User: A histidine sits on a helix in this site on a DUF5659 domain-containing protein from Desulfosarcina alkanivorans. How does my 87-residue minibinder fit around it?

Target: MSVQSQRLETTDIYKSAVFLCNGGRLAGVRFKERKRGIVSFLIEGDGILQVDLDYRNGSAQVNALQLRHTLNHLRDVLFTRLREQGERKHGNRTGGHRSGQAY

Starting binder: SERERERERERERERIIRELKELWRELRRDPEASEEEVLVAANLIIKVRMYLSSGNRSKARAYLRRELARTKSPRIRRKIRSVLRRV

Predicted complex (target, then binder):
Amino acid sequence: MSVQSQRLETTDIYKSAVFLCNGGRLAGVRFKERKRGIVSFLIEGDGILQVDLDYRNGSAQVNALQLRHTLNHLRDVLFTRLREQGERKHGNRTGGHRSGQAY
Amino acid sequence: SERERERERERERERIIRELKELWRELRRDPEASEEEVLVAANLIIKVRMYLSSGNRSKARAYLRRELARTKSPRIRRKIRSVLRRV
């Protein structure tokens, strides 16, 4: 049986954390709406569509401590991305930005 | 005592996670670092913390070996090898 990695994009940080606790990996962070600071998480992994269904049905299982740690890290990623956008807008002449602001 | 050994394991885990966060911050600040490197470091933090906090050393090691085989980044490779010696 071939293994096929599934992909989901979501602005829901709690759902993202549940995915990451259940075999998902972070494949990107990008702006959905720059003006509003709305960021989406791109998640990849085997079985993440089933985890998505379980999440919506209220049946997804996670270790509470793992979820807490994952959420904290995702918040760090999110706020770092938002801060970098603000610094770029504010001090654009520094240059040296990584390519691909949509990550 | 068993309690002291558990505290030592927890302290080592915390050191490992702190080091991975430092690597992530270094890569994020470095204009020469690729976005892929930044994402690998971010995932290292998530997965290593998850596997070690659940006591799943074999999954942590397997994940680290896979990432070591995949990544070309010298900084990430050095950190992965360091963590493997301690896991």
């Amino acid at each position: 049986m071939s293994v096929q990695s599934q992909r989901l994009e979501t602005t829901d940080i709690y759902k993202s954390a549940v995915f990451l606790c259940n075999g998902g990996r972070l494949a990107g962070v990008r702006f959905k709406e720059r003006k509003r600071g709305i960021v989406s998480f791109l998640i990849e992994g085997d079985g993440i569509l089933q985890v998505d269904l379980d999440y919506r049905n209220g049946s997804a299982q996670v270790n509470a401590l793992q979820l807490r740690h994952t959420l904290n890290h995702l918040r760090d990623v999110l706020f770092t991305r938002l801060r970098e956008q603000g610094e770029r807008k504010h001090g654009n002449r520094t240059g040296g930005h990584r390519s691909g602001q949509a990550y | 005592s068993e309690r002291e050994r558990e505290r030592e394991r927890e302290r080592e885990r915390e050191r490992i996670i702190r080091e991975l966060k430092e690597l992530w911050r270094e890569l994020r600040r470095d204009p020469e670092a690729s976005e892929e490197e930044v994402l690998v470091a971010a995932n290292l933090i998530i997965k290593v913390r998850m596997y070690l906090s659940s006591g799943n050393r074999s999954k942590a090691r397997a994940y680290l070996r896979r990432e070591l085989a995949r990544t070309k980044s010298p900084r990430i490779r050095r950190k992965i090898r360091s963590v493997l010696r301690r896991v």

Advisor: The structures and outcomes here are all computed predictions, with no experiment behind them. That histidine, target H73, meets A42, I45 and I46 on the binder's second helix. On the binder's first helix, W24 rests against target D76, V77 and T80, and R28 pairs with target E84. Each trial is compared with the parent, the best design so far.

User: What about K to E at position 21 and L to M at position 39? Binder K21 grazes target D76, while L39 lies against target L26, A27 and G28.

Advisor: The predicted effect is negative. E21 has no steady contact, M39 trades target A27 for V29, and binder A42 loses its backbone hydrogen bond to target H73. Either substitution could be responsible.

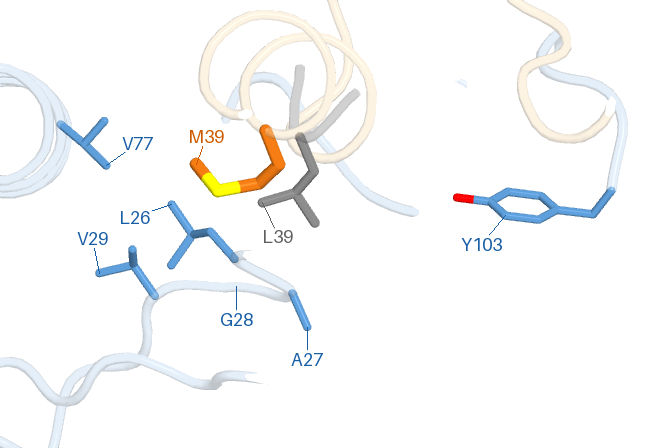
L to M at position 39 beside target L26 to V29, with the old side chain gray, the new one orange and target residues blue. Only one of the repeated predictions is pictured each time, with dashes for its possible hydrogen bonds; a bond that most other predictions lack is treated as absent in the text.

User: And K to F at position 47 with M to I at position 50? K47 hydrogen-bonds to the target backbone at L20 and G24; M50 touches target C21 and Q66.

Advisor: This is a poorer predicted binder. F47 leans on target L20 and R25 without those bonds, while I50 keeps methionine's partners. The ring or the branched side chain may fit awkwardly.

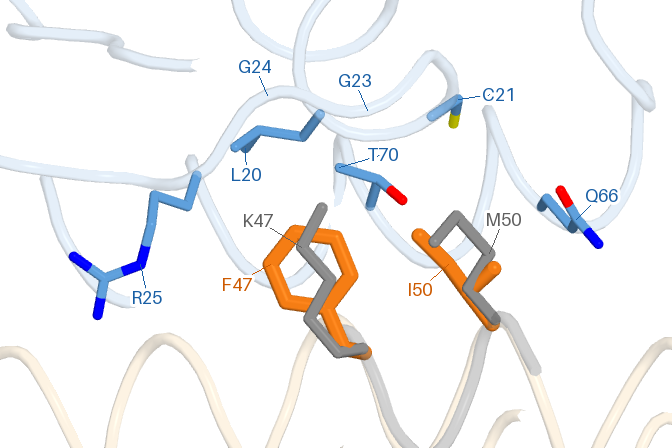
K to F at position 47 and M to I at position 50, near target L20, C21, R25 and Q66.

User: What of I to L at position 45, against target H73, and S to Y at position 54, which brushes target Q66?

Advisor: The pair is predicted to diminish binding. L45 still meets H73, and Y54 reaches target N63 and Q66, hydrogen-bonding to N63. These contacts don't explain the loss.

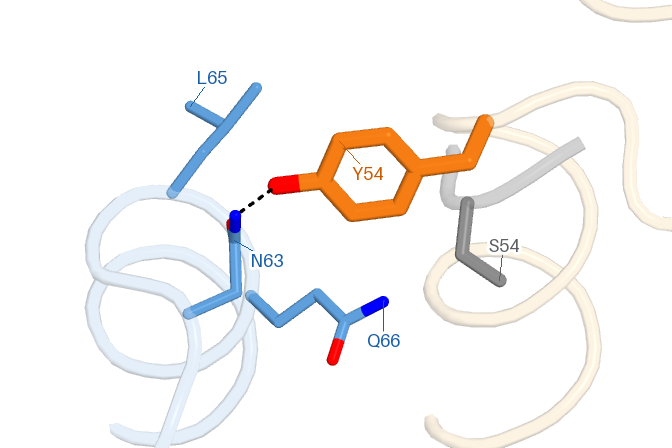
S to Y at position 54, near target N63, L65 and Q66.

User: Suppose we take E to T at position 35 and N to T at position 43? E35 skims target R81; N43 touches target L26 and hydrogen-bonds to its backbone.

Advisor: That is predicted to destabilize the complex greatly, leaving no reliable binding arrangement. Threonine may be too short to reach the target strand from position 43, though neither substitution is tested alone.

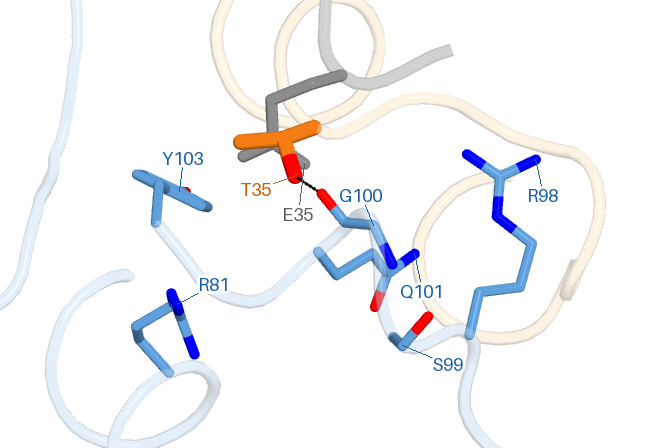
E to T at position 35, near target R81, R98 and Q101.

User: How about I to S at position 17 and R to N at position 49? I17, on the first helix, has no lasting contact; R49 rests on target H69.

Advisor: The predicted effect is positive, and this becomes the parent. The binder shifts: N49 hydrogen-bonds to target H73, which S17 grazes, while S53 and S54 settle against target H69 and Q66. Replacing a long, charged arginine may help the second helix seat itself, although S17 could contribute.

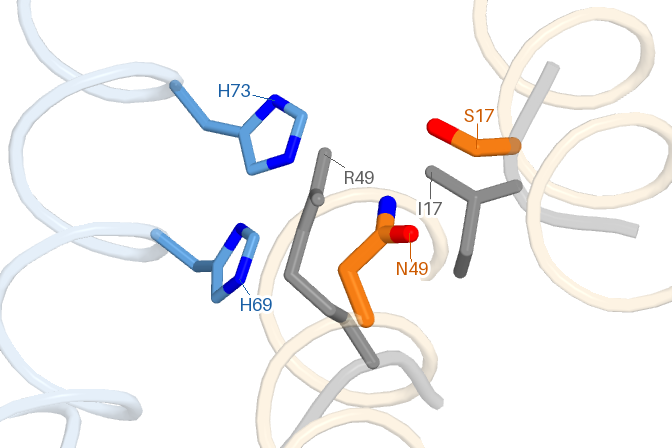
I to S at position 17 and R to N at position 49, near target H69 and H73.

User: And R to K at position 29, touching target G100, with N to Y at position 43, bonded to target L26?

Advisor: The design is predicted to bind far more weakly and cannot be placed with confidence. A bulky tyrosine probably cannot reproduce asparagine's bond to the backbone.

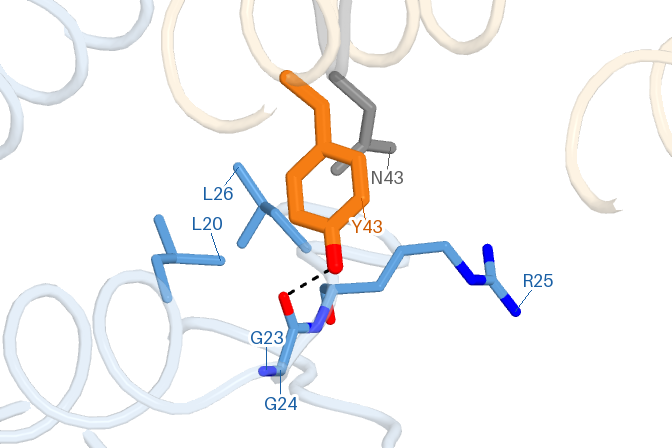
N to Y at position 43, near target L20, G24, R25 and L26.

User: What about R to H at position 29, beside target G100, and S to H at position 54, now hydrogen-bonded to target Q66?

Advisor: Together they make a poorer predicted binder. H29 only brushes target E84 and H97. H54 touches target N63 and Q66 without serine's hydrogen bond. Given the earlier tyrosine, rings may suit position 54 poorly.

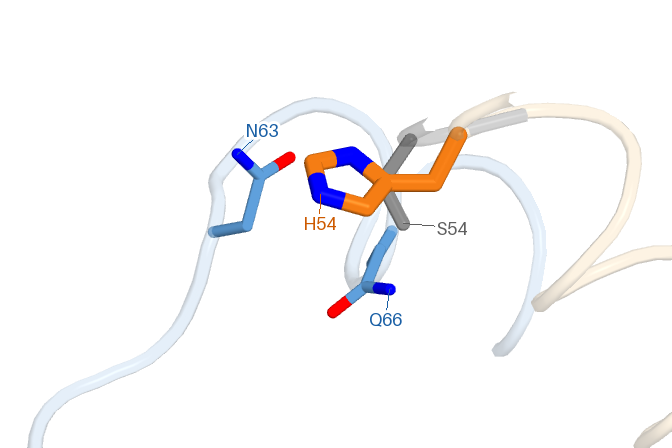
S to H at position 54, near target N63 and Q66.

User: Consider S to K at position 17, grazing target H73, and L to V at position 39, spanning target L26 to G28.

Advisor: These are predicted to diminish binding. K17 has no stable contact and V39 reaches only target A27. Valine may cover too little of the strand, a loss apparently not offset by binder E67 and R70 meeting target R25.

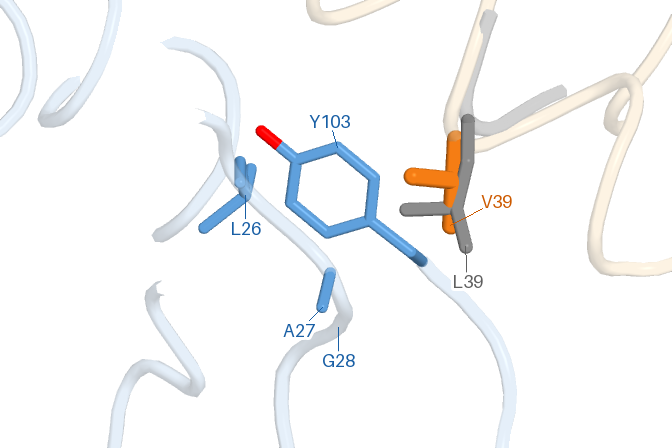
L to V at position 39, near target L26, A27 and G28.

User: What happens with R to S at position 29 and K to H at position 47? R29 meets target G100; K47 bonds to target L20 and G24.

Advisor: The predicted effect is negative. S29 loses contact, H47 keeps only the G24 bond, and binder S53 leaves target H69. Any of these losses could matter.

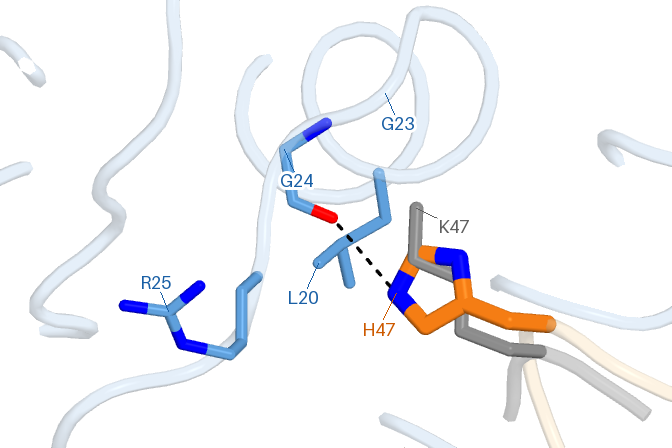
K to H at position 47, near target L20, G24 and R25.

User: And K to L at position 47, with those same backbone bonds, plus S to A at position 53, against target H69?

Advisor: This design is predicted to bind more tightly and is the new parent. L47 lies against target L20 and R25, and A53 stays on H69. Binder I46 moves from target L20 to H73 and L74, while M50 gains L20. Better nonpolar packing may outweigh the lost hydrogen bonds.

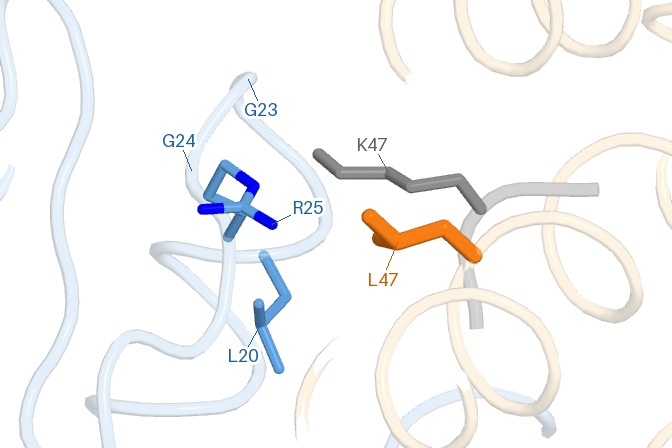
K to L at position 47, near target L20, G24 and R25.

User: What of E to D at position 37 and R to K at position 77? Neither binder residue steadily touches the target.

Advisor: The predicted effect is neutral, so the parent stays. Both keep their charge and remain out of contact, which probably explains it.

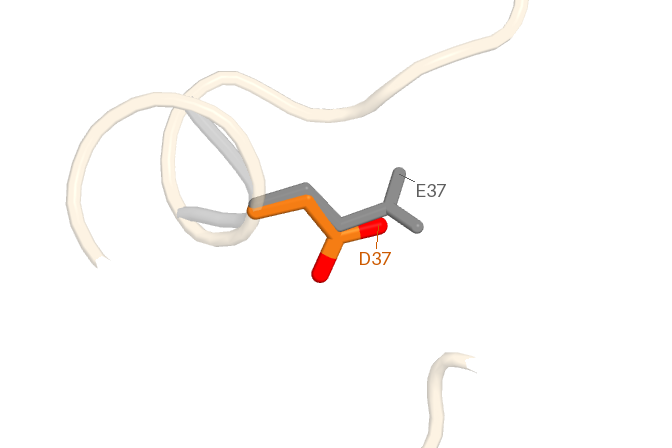
E to D at position 37, with no target residue close enough to draw.

User: How about E to Q at position 35, skimming target Q101, and R to E at position 70, on the third helix against the like-charged target R25?

Advisor: This trial gives a poorer predicted binder. Q35 has no steady partner, while E70 forms a salt bridge with R25. That looks favorable, so the contacts leave the result unexplained.

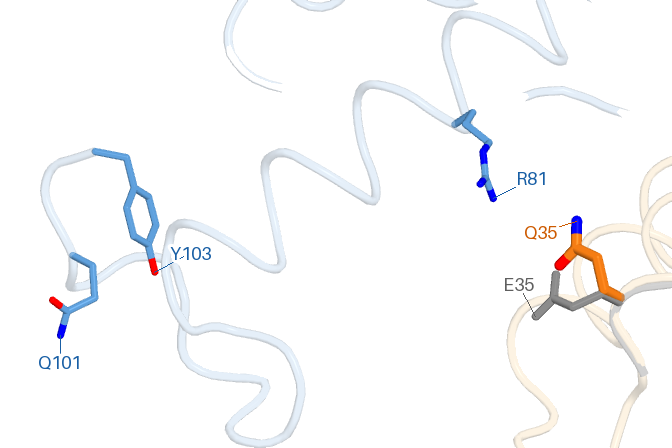
E to Q at position 35, near target R81, Q101 and Y103.

User: Suppose we take N to V at position 43, bonded to target L26, and A to R at position 53, touching target H69?

Advisor: The predicted effect is strongly negative, and no dependable pose emerges. Valine's side chain cannot hydrogen-bond, which fits the earlier losses at position 43, though arginine might also crowd the interface.

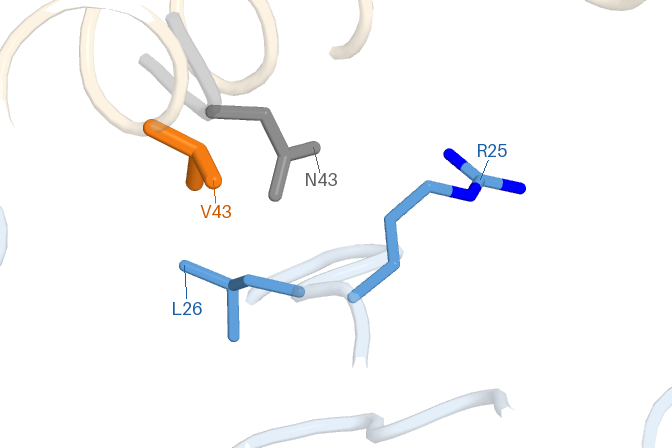
N to V at position 43, near target R25 and L26.

User: And P to E at position 31, a loop residue without steady contact, with M to T at position 50, nestled against target L20, C21 and Q66?

Advisor: They are predicted to diminish binding sharply. The binder shifts, and E31 stays unengaged. T50 keeps Q66 and hydrogen-bonds to target T70 but loses L20 and C21, suggesting that methionine's nonpolar reach matters more than an added bond.

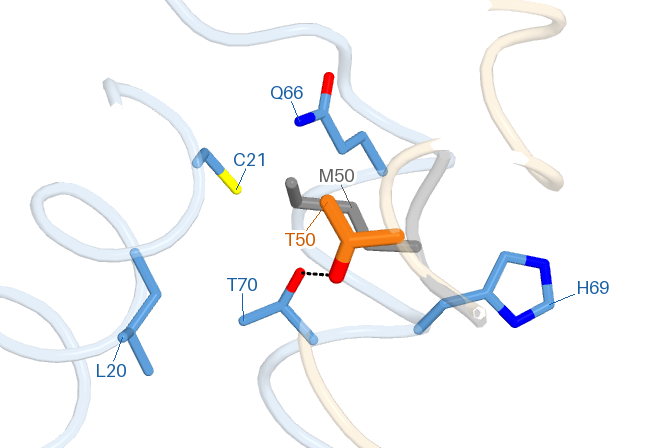
M to T at position 50, near target L20, C21, Q66 and T70.

User: What about R to K at position 28, touching target T80 and paired with E84, and M to H at position 50, against target L20, C21 and Q66?

Advisor: This is a much poorer predicted binder, with no trustworthy placement. A rigid, polar ring may not fit where methionine does, and lysine may pair less well with E84.

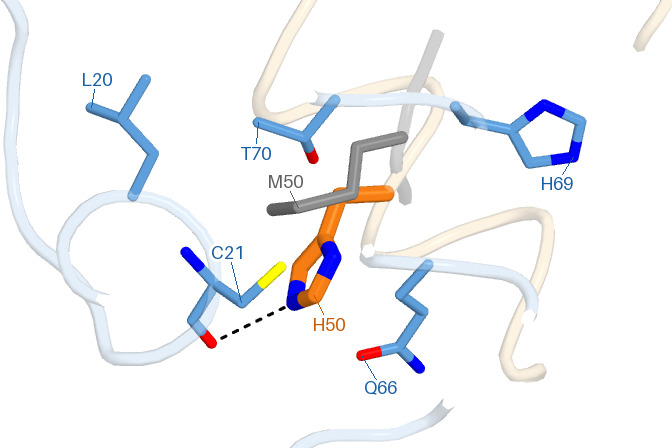
M to H at position 50, near target L20, C21 and Q66.

User: Consider K to R at position 21, lightly touching target H73 and D76, and E to I at position 35, grazing target Q101.

Advisor: These are predicted to destabilize the complex greatly. R21 only brushes H73, and I35 meets target R81 in a shifted pose. Binder R28 loses its salt bridge to target E84, and L39 slips off target A27, plausibly explaining the cost.

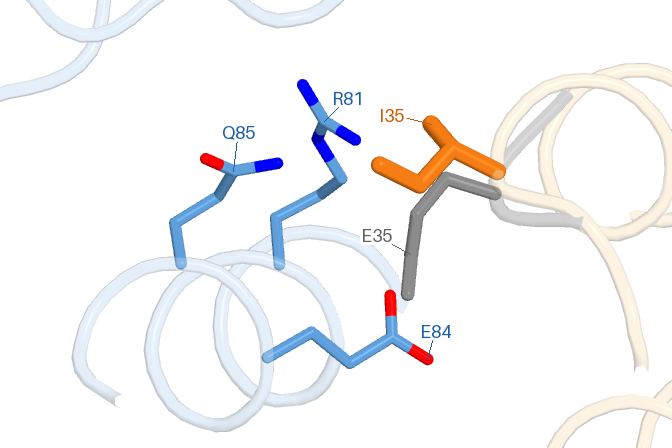
E to I at position 35, near target R81, E84 and Q85, with the old binder laid onto the new pose.

User: And A to S at position 42, skimming target V77, with L to Q at position 47, against target L20 and R25?

Advisor: The pair is predicted to boost binding, and both are kept. The pose shifts: S42 hydrogen-bonds to target H73, and Q47 to the target backbone at L20 and G24. Binder K21 also bonds to H73 and pairs with target D76. This polar network probably helps, though neither substitution can be credited alone.

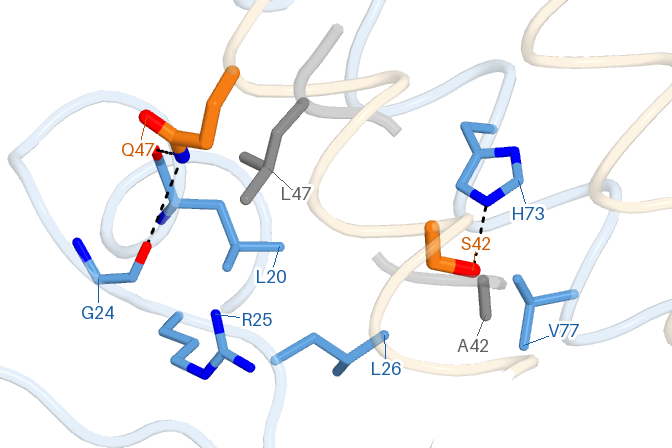
A to S at position 42 and L to Q at position 47, near target L20, G24, H73 and V77.

User: Which design is best overall?

Advisor: That last one, a far better predicted binder than the start, carries S17, S42, Q47, N49 and A53.

Final binder: SERERERERERERERISRELKELWRELRRDPEASEEEVLVASNLIIQVNMYLASGNRSKARAYLRRELARTKSPRIRRKIRSVLRRV

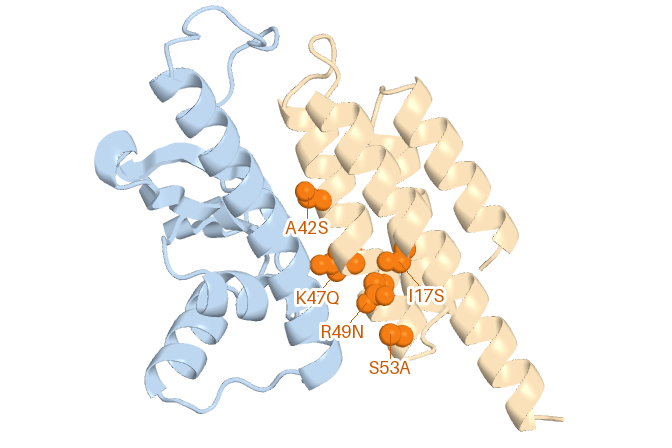
The final complex, with the target pale blue, the binder pale orange and side chains that differ from the start as orange spheres.

User: What does this target want from a binder?

Advisor: The predictions favor a second helix with asparagine at position 43 bonding to the backbone of target L26, leucine at 39 covering that strand, and a long, nonpolar methionine at 50 reaching target C21. Every trial replacing N43 fares far worse, though always alongside another substitution.

Around target H73, they favor hydrogen bonds from binder K21 and S42, with packing from W24, I45 and I46. Binder K21, R28 and E35 supply opposite charges to target D76, E84 and R81. Glutamine or leucine suits position 47, and compact side chains suit 49, 53 and 54.

They disfavor rings at 47 and 54, shorter or polar replacements at 50, and assuming that an extra hydrogen bond or salt bridge is enough to improve a design.